# Substitutions in a nanobody directed at an ANTAR domain-containing protein

The target was an ANTAR domain-containing protein from Actinomycetes, possibly a single domain of it. The site was a largely helical surface combining aliphatic side chains with polar and charged ones.

Target sequence: MGTSSELNGVLSERHVIAIAVGMLMQRCKLRRIDATRRLTQVATVSKVSMFDAASLLIDTHPRPLRPEYN

Starting nanobody (VHH): QVQLQESGGGLVQAGGSLRLSCTTSGRTFSINVSSWFRQAPGEEREFVGAINSASGRTYYADSVKGRFTISRDNAKNTFYLQMNSLKTEDTAVYYCAAGGKGILSSASAYDYWGQGTQVTVSS

The predicted pose of the binder on its target:
């Protein structure tokens, strides 16, 4: 097994990624595999980790809004 | 409306440093992330990094980690990109962006863009 710190770090990153995937599924009406692919594609194109791409979605996503609201 | 203006670009030798500024004006809704992108001729805009102005958290593309630092001065409505150890491949027009939705490392996520400032790194 890993150290306690190692395990906590891995679980934290997986949790953040899962939240971001769930947000994409809900907002973009995507199946999980398609939401995961989109997050992965953006991370790859942007040359950031999956964790950072997920964090950037979570940090400042707006709440669900009506279409006219900016 | 939000208006963004970059400044500080110029010509610098490889290994040198530059600091870019992005000044924001006007009104925006509550989106806290501002970012830097760059575009070399014939290429798509490329994510450089971002800052969450509320938390101070920063994010960087792998190619610039350890060399570039983003910071903010909320009193001046200004964000900075400190570029150190510059390489010729850093040559590009640099843009700041704000007011985005979605995955904020993606250029398509942003509504507001500056006009760009040229950074040229010579060998």
């Amino acid at each position: 097994m890993g150290t306690s710190s190692e395990l906590n770090g891995v679980l934290s990153e997986r949790h953040v990624i899962a939240i971001a995937v769930g947000m994409l599924m809900q907002r973009c009406k995507l199946r999980r595999i398609d939401a995961t692919r989109r997050l992965t594609q953006v991370a790859t194109v942007s040359k950031v980790s999956m964790f950072d791409a997920a964090s950037l979605l979570i940090d400042t996503h707006p709440r669900p809004l009506r279409p006219e609201y900016n | 409306q939000v208006q963004l203006q970059e400044s500080g670009g110029g010509l610098v030798q490889a290994g040198g440093s530059l600091r870019l500024s992005c000044t924001t004006s006007g009104r925006t809704f509550s989106i806290n992330v501002s970012s830097w992108f760059r575009q070399a001729p014939g290429e798509e805009r490329e994510f450089v990094g971002a800052i969450n102005s509320a938390s101070g958290r920063t994010y960087y593309a792998d190619s610039v980690k350890g060399r570039f630092t983003i910071s903010r001065d909320n009193a001046k409505n200004t964000f900075y990109l400190q570029m150190n150890s510059l390489k010729t491949e850093d040559t590009a027009v640099y843009y700041c962006a704000a007011g985005g939705k979605g995955i904020l490392s993606s250029a398509s996520a942003y509504d507001y863009w500056g006009q760009g400032t040229q950074v040229t790194v010579s060998s």

The effects on binding described here were inferred by modelling each complex and rating its interface, so structures and outcomes alike were computed, not measured. Residues are numbered sequentially along each chain, without an antibody numbering scheme. All substitutions were in the binder, and each mutant was made from, and compared with, the best design so far.

## Y59R and G102A

In CDR2, binder Y59 lay against target D52, S55 and L56 and hydrogen-bonded to target D59, while G102 in CDR3 only grazed target L56 and L57. The Y59R/G102A mutant ranked far worse than the starting design. It could not be placed reliably on the target. Loss of the tyrosine contacts or crowding by the added methyl group could have been responsible.

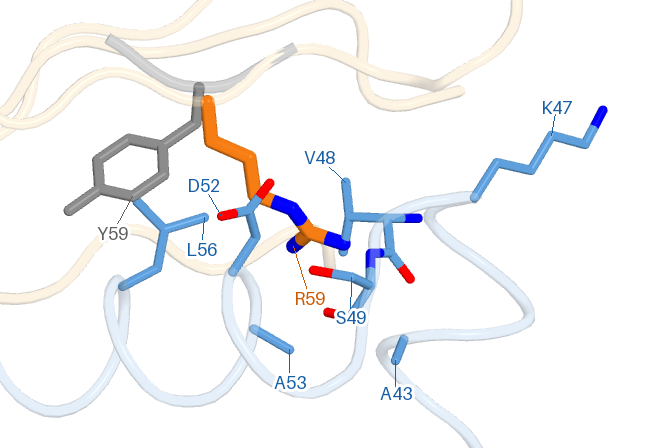
Y59R overlaid on the earlier pose near target K47, V48, D52 and L56, with the old side chain gray, the new one orange and target residues blue. These views use one predicted model apiece and draw its polar contacts as dashes; the discussion ignores those that don't recur across predictions.

## N52S and I103F

Binder N52 in CDR2 made marginal contact with target D59, and I103 in CDR3 sat against target L24, L39, V42, A53 and L57. Together, N52S and I103F outperformed the starting design in silico, and both were carried forward. Binder S52 and the unchanged binder S55 each gained a hydrogen bond to target D59, while F103 packed against target L24, R38, L39 and V42. The smaller serine may have let CDR2 settle around the carboxylate, although its contribution could not be separated from that of the phenylalanine.

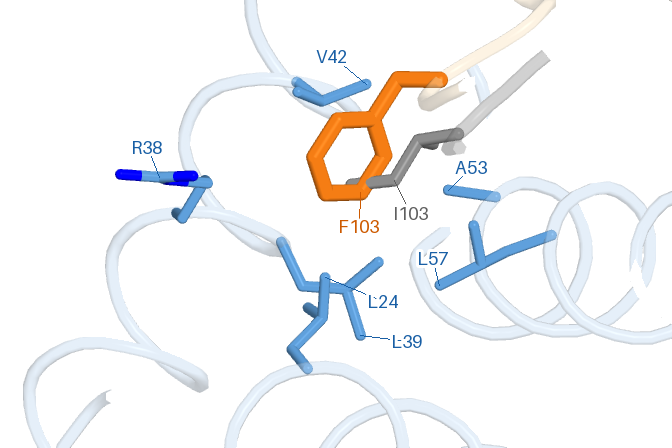
I103F among target L24, R38, L39, V42, A53 and L57.

## F103S

F103S replaced the ring resting on target L24, R38, L39 and V42 with a small polar group. The substitution was computed to be highly unfavorable. No dependable pose emerged, probably because serine could not cover this mostly nonpolar patch.

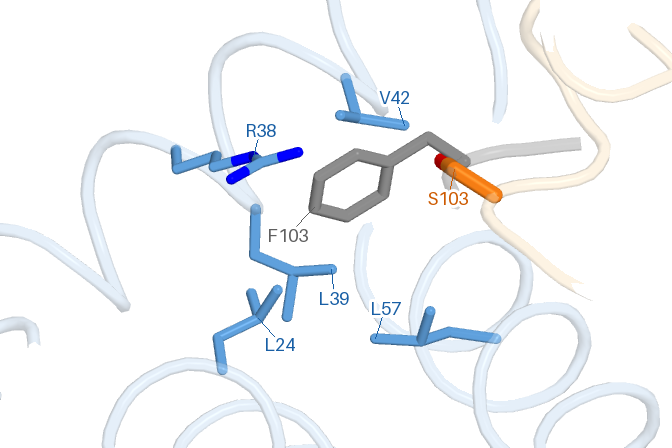
F103S with target L24, R38, L39, V42 and L57.

## Y59L

Y59L exchanged the tyrosine that contacted target S55 and L56, and hydrogen-bonded to target D59, for an aliphatic residue. This mutant ranked far below the best design so far, and its placement was uncertain. Hydrophobicity alone appeared insufficient here, suggesting a need for the flat ring, its hydroxyl or both.

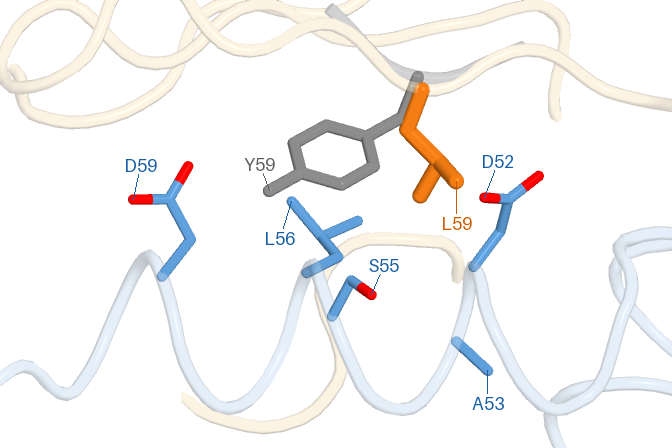
Y59L overlaid on the earlier pose beside target D52, S55, L56 and D59.

## S55D and S105A

Binder S55 hydrogen-bonded to target D59, and S105 in CDR3 bonded to target S46 through both backbone and side chain. The combination of S55D and S105A was predicted to destabilize the complex. D55 had no persistent target contact and A105 kept only the backbone bond, although binder F47 gained packing against target L56. Either lost hydroxyl could have contributed.

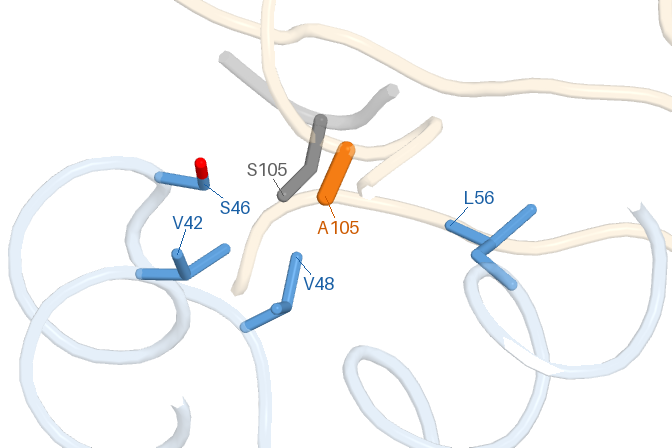
S105A near target V42, S46, V48 and L56.

## S55D

S55D alone changed the binder serine bonded to target D59, leaving S105 in place. The mutant underperformed in silico. The aspartate again made no lasting contact, plausibly because a carboxylate cannot donate the hydrogen bond and would be repelled by target D59.

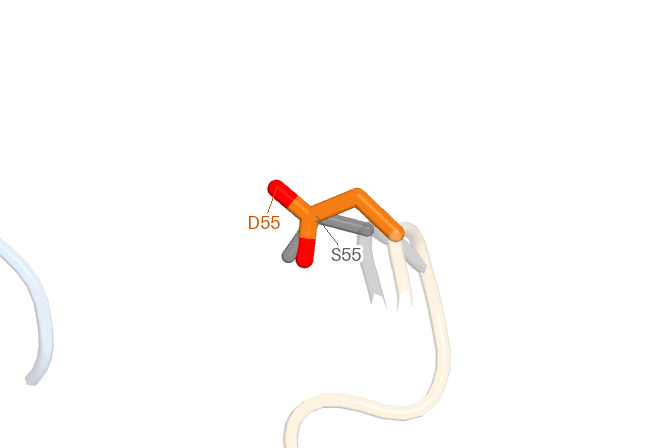
S55D with the old binder overlaid on the new pose and no target residue near enough to draw.

## S55R and R57Y

S55R was paired with R57Y in CDR2. Binder S55 bonded to target D59, whereas binder R57, initially salt-bridged to target D52, by then only brushed target S55 and D59. The pair was computed to be strongly unfavorable and yielded no reliable pose. Despite its complementary charge, arginine may have been too long for position 55, but R57Y could equally have been the cause.

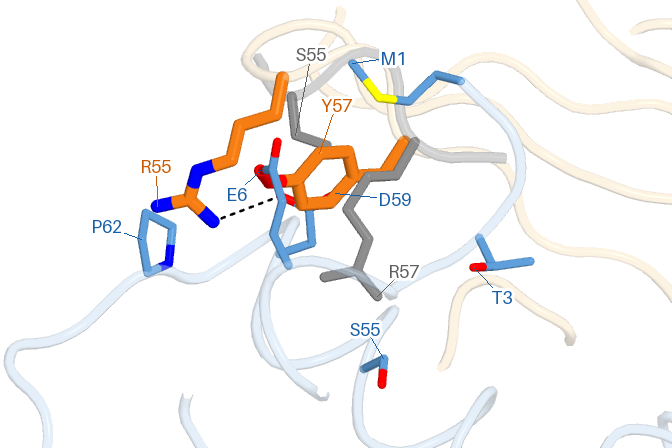
S55R and R57Y with target M1, T3, E6, S55, D59 and P62.

## S55H

S55H put an imidazole in place of the binder hydroxyl bonded to target D59. It ranked worse than the best design so far. The histidine scarcely touched target D59, suggesting that the ability to donate a hydrogen bond was not enough without suitable size and geometry.

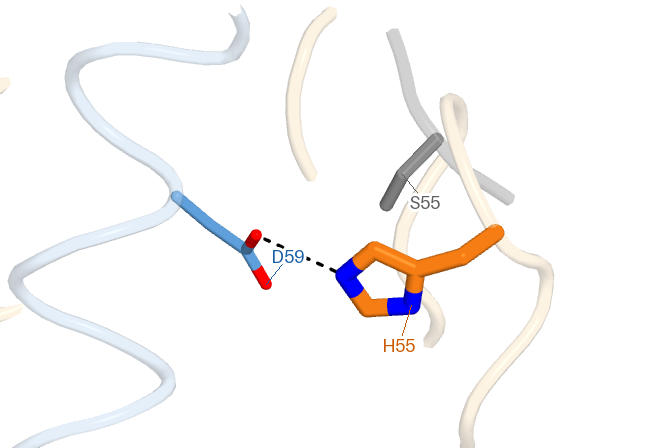
S55H beside target D59.

## S55N and S106D

S55N altered the same partner of target D59, and S106D changed a CDR3 serine in slight contact with target S46. The double mutant underperformed by a wide margin in silico. With its pose unresolved, contacts offered no explanation, and neither the amide nor the added charge could be singled out.

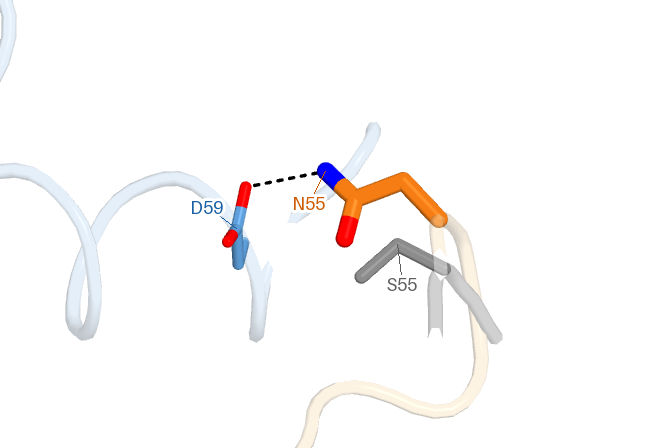
S55N beside target D59.

## S52Y and F103Q

Binder S52 hydrogen-bonded to target D59, and F103 covered target L24, R38, L39 and V42. S52Y with F103Q was predicted to destabilize the complex severely, and the binder had no well-defined orientation. Polar glutamine may have suited the aliphatic patch poorly, as serine seemed to, while tyrosine may have crowded the carboxylate.

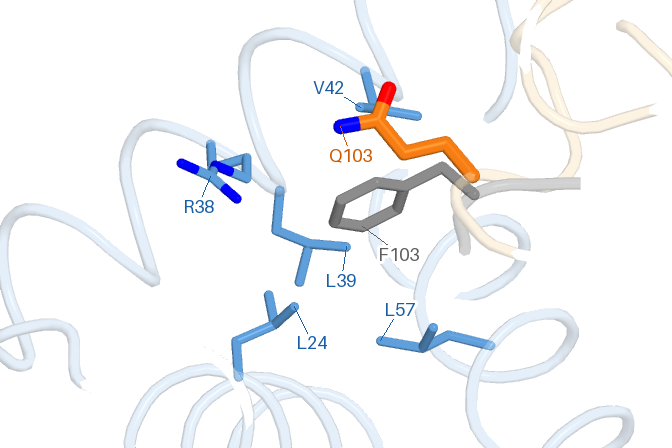
F103Q overlaid on the earlier pose among target L24, R38, L39, V42 and L57.

## K101R

K101R preserved the charge of a CDR3 lysine that lightly touched target H61. The substitution was computed to be unfavorable. Arginine formed no consistent target contact, but the loss of so marginal an interaction did not clearly explain the result.

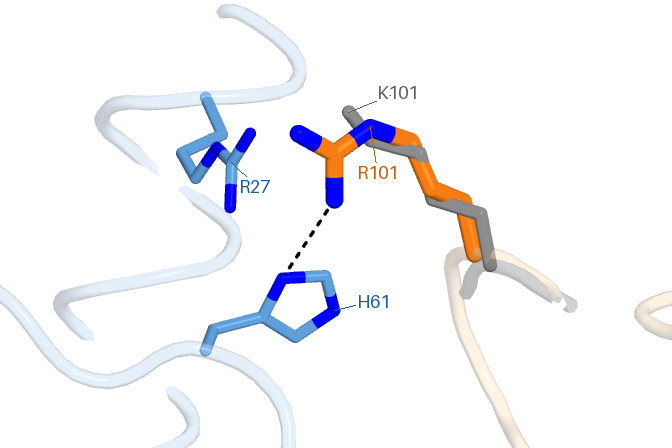
K101R near target R27 and H61.

## L104W

L104W enlarged the CDR3 side chain that lay against target L56 and T60. The mutant ranked far worse, and no trustworthy pose was obtained. The indole was probably too bulky for the space that leucine occupied along the helix.

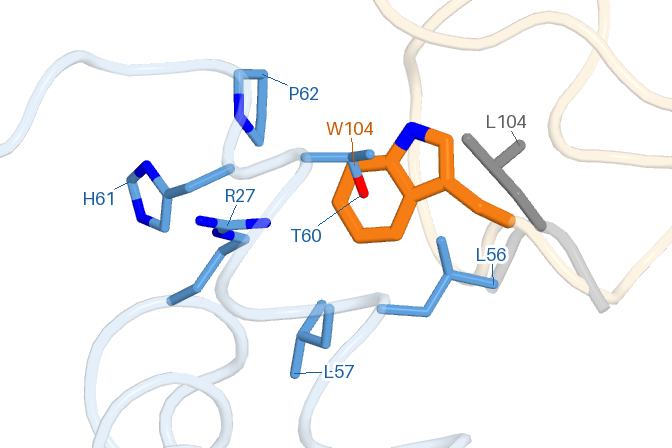
L104W with target R27, L56, L57, T60, H61 and P62.

## S55T and Y59E

Binder S55 and Y59 both hydrogen-bonded to target D59, and Y59 also leaned on target S55 and L56. In silico, the S55T/Y59E mutant greatly underperformed the best design so far. Its position on the target was uncertain. Replacing the ring with a negative charge near target D52 and D59 was a plausible cause, although the effect of S55T was not isolated.

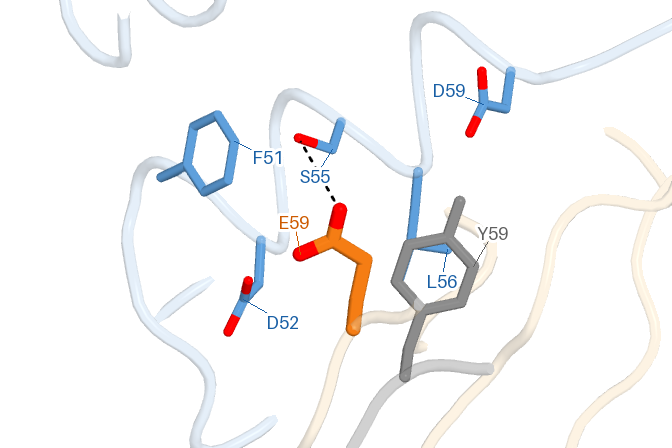
Y59E with target F51, D52, S55, L56 and D59.

## L104S

L104S placed a small polar residue where leucine met target L56 and T60. A large destabilization of the complex was predicted, with no reliable pose. Together with L104W, this suggested that the position needed a nonpolar side chain of moderate size.

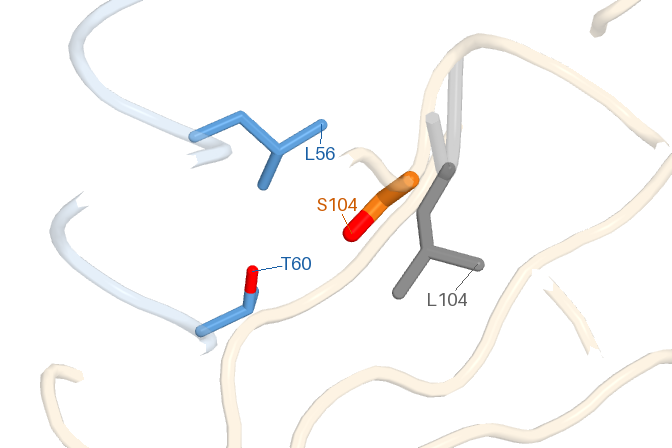
L104S beside target L56 and T60.

## S105T

S105T added a methyl group to the serine whose backbone and hydroxyl bonded to target S46. It was computed to be favorable and was carried forward with N52S and I103F. T105 retained both hydrogen bonds and also packed against target V48. The methyl probably supplied nonpolar contact without displacing the hydroxyl.

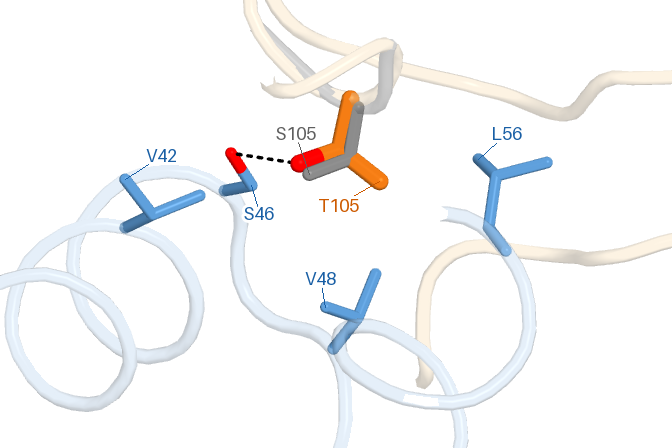
S105T near target V42, S46, V48 and L56.

## K101Q

K101Q removed the charge from the binder lysine that skimmed target H61. The mutant ranked about level with the best design so far and was not retained. Q101 packed against target L65, but binder G102 lost its backbone hydrogen bond to target H61, so the two changes may have offset each other.

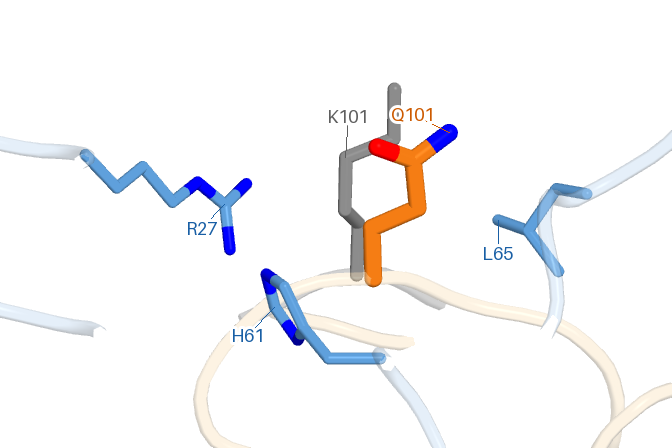
K101Q near target R27, H61 and L65.

## F103L

F103L substituted a branched aliphatic group for the ring that then contacted target L24, R38, L39, V42 and L57. It was predicted to stabilize the complex and was kept. L103 touched the same target residues. Elsewhere, binder N32 in CDR1 gained a hydrogen bond to the backbone of target T60 and binder L104 gained packing against target H61, while binder D62 lost its packing against target V48. The smaller hydrophobe may have allowed the neighboring loops to seat more closely.

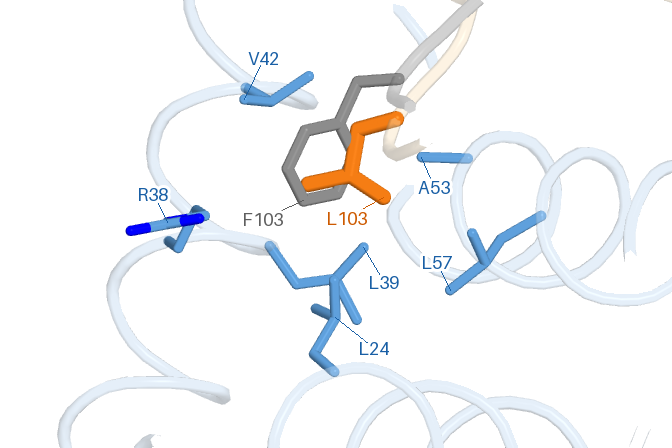
F103L among target L24, R38, L39, V42, A53 and L57.

## The design with N52S, I103L and S105T

The best design overall carried N52S, I103L and S105T relative to the start. It ranked far better than the starting design, and its interface was predicted with confidence.

Final sequence: QVQLQESGGGLVQAGGSLRLSCTTSGRTFSINVSSWFRQAPGEEREFVGAISSASGRTYYADSVKGRFTISRDNAKNTFYLQMNSLKTEDTAVYYCAAGGKGLLTSASAYDYWGQGTQVTVSS

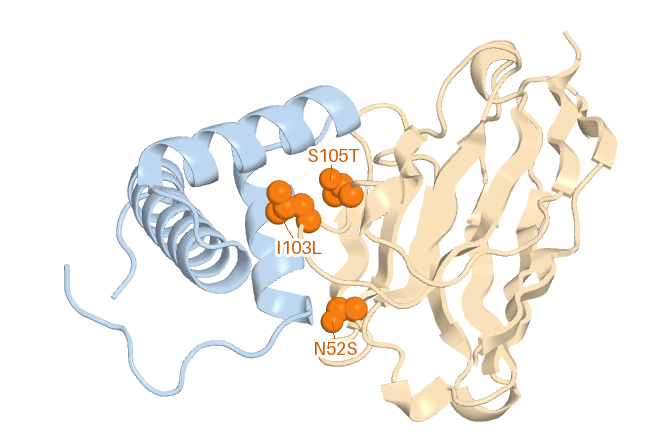
The whole final complex, with the target pale blue, the binder pale orange and the side chains changed by N52S, I103L and S105T as orange spheres.

## What the predictions favored

In CDR3, the predictions favored a hydrophobic residue at binder position 103 against target L24, R38, L39, V42 and L57, with leucine ranking above phenylalanine. Leucine was preferred at position 104, against target L56, T60 and H61. At position 105, threonine combined hydrogen bonds to target S46 with packing against target V48.

In CDR2, they favored hydroxyl groups around target D59, supplied by serines at binder positions 52 and 55 and by tyrosine at 59, whose ring also covered target S55 and L56. The binder framework added a backbone hydrogen bond from D62 to target K47 and a salt bridge from K65 to target D52, although neither binder residue was varied.

Single substitutions argued against serine at binder position 103 or 104, tryptophan at 104, leucine at 59, aspartate or histidine at 55, and arginine at 101. Overall, the predictions favored medium-sized aliphatic side chains on the target's nonpolar patch and neutral hydrogen-bond donors, without added bulk or charge, around target D59.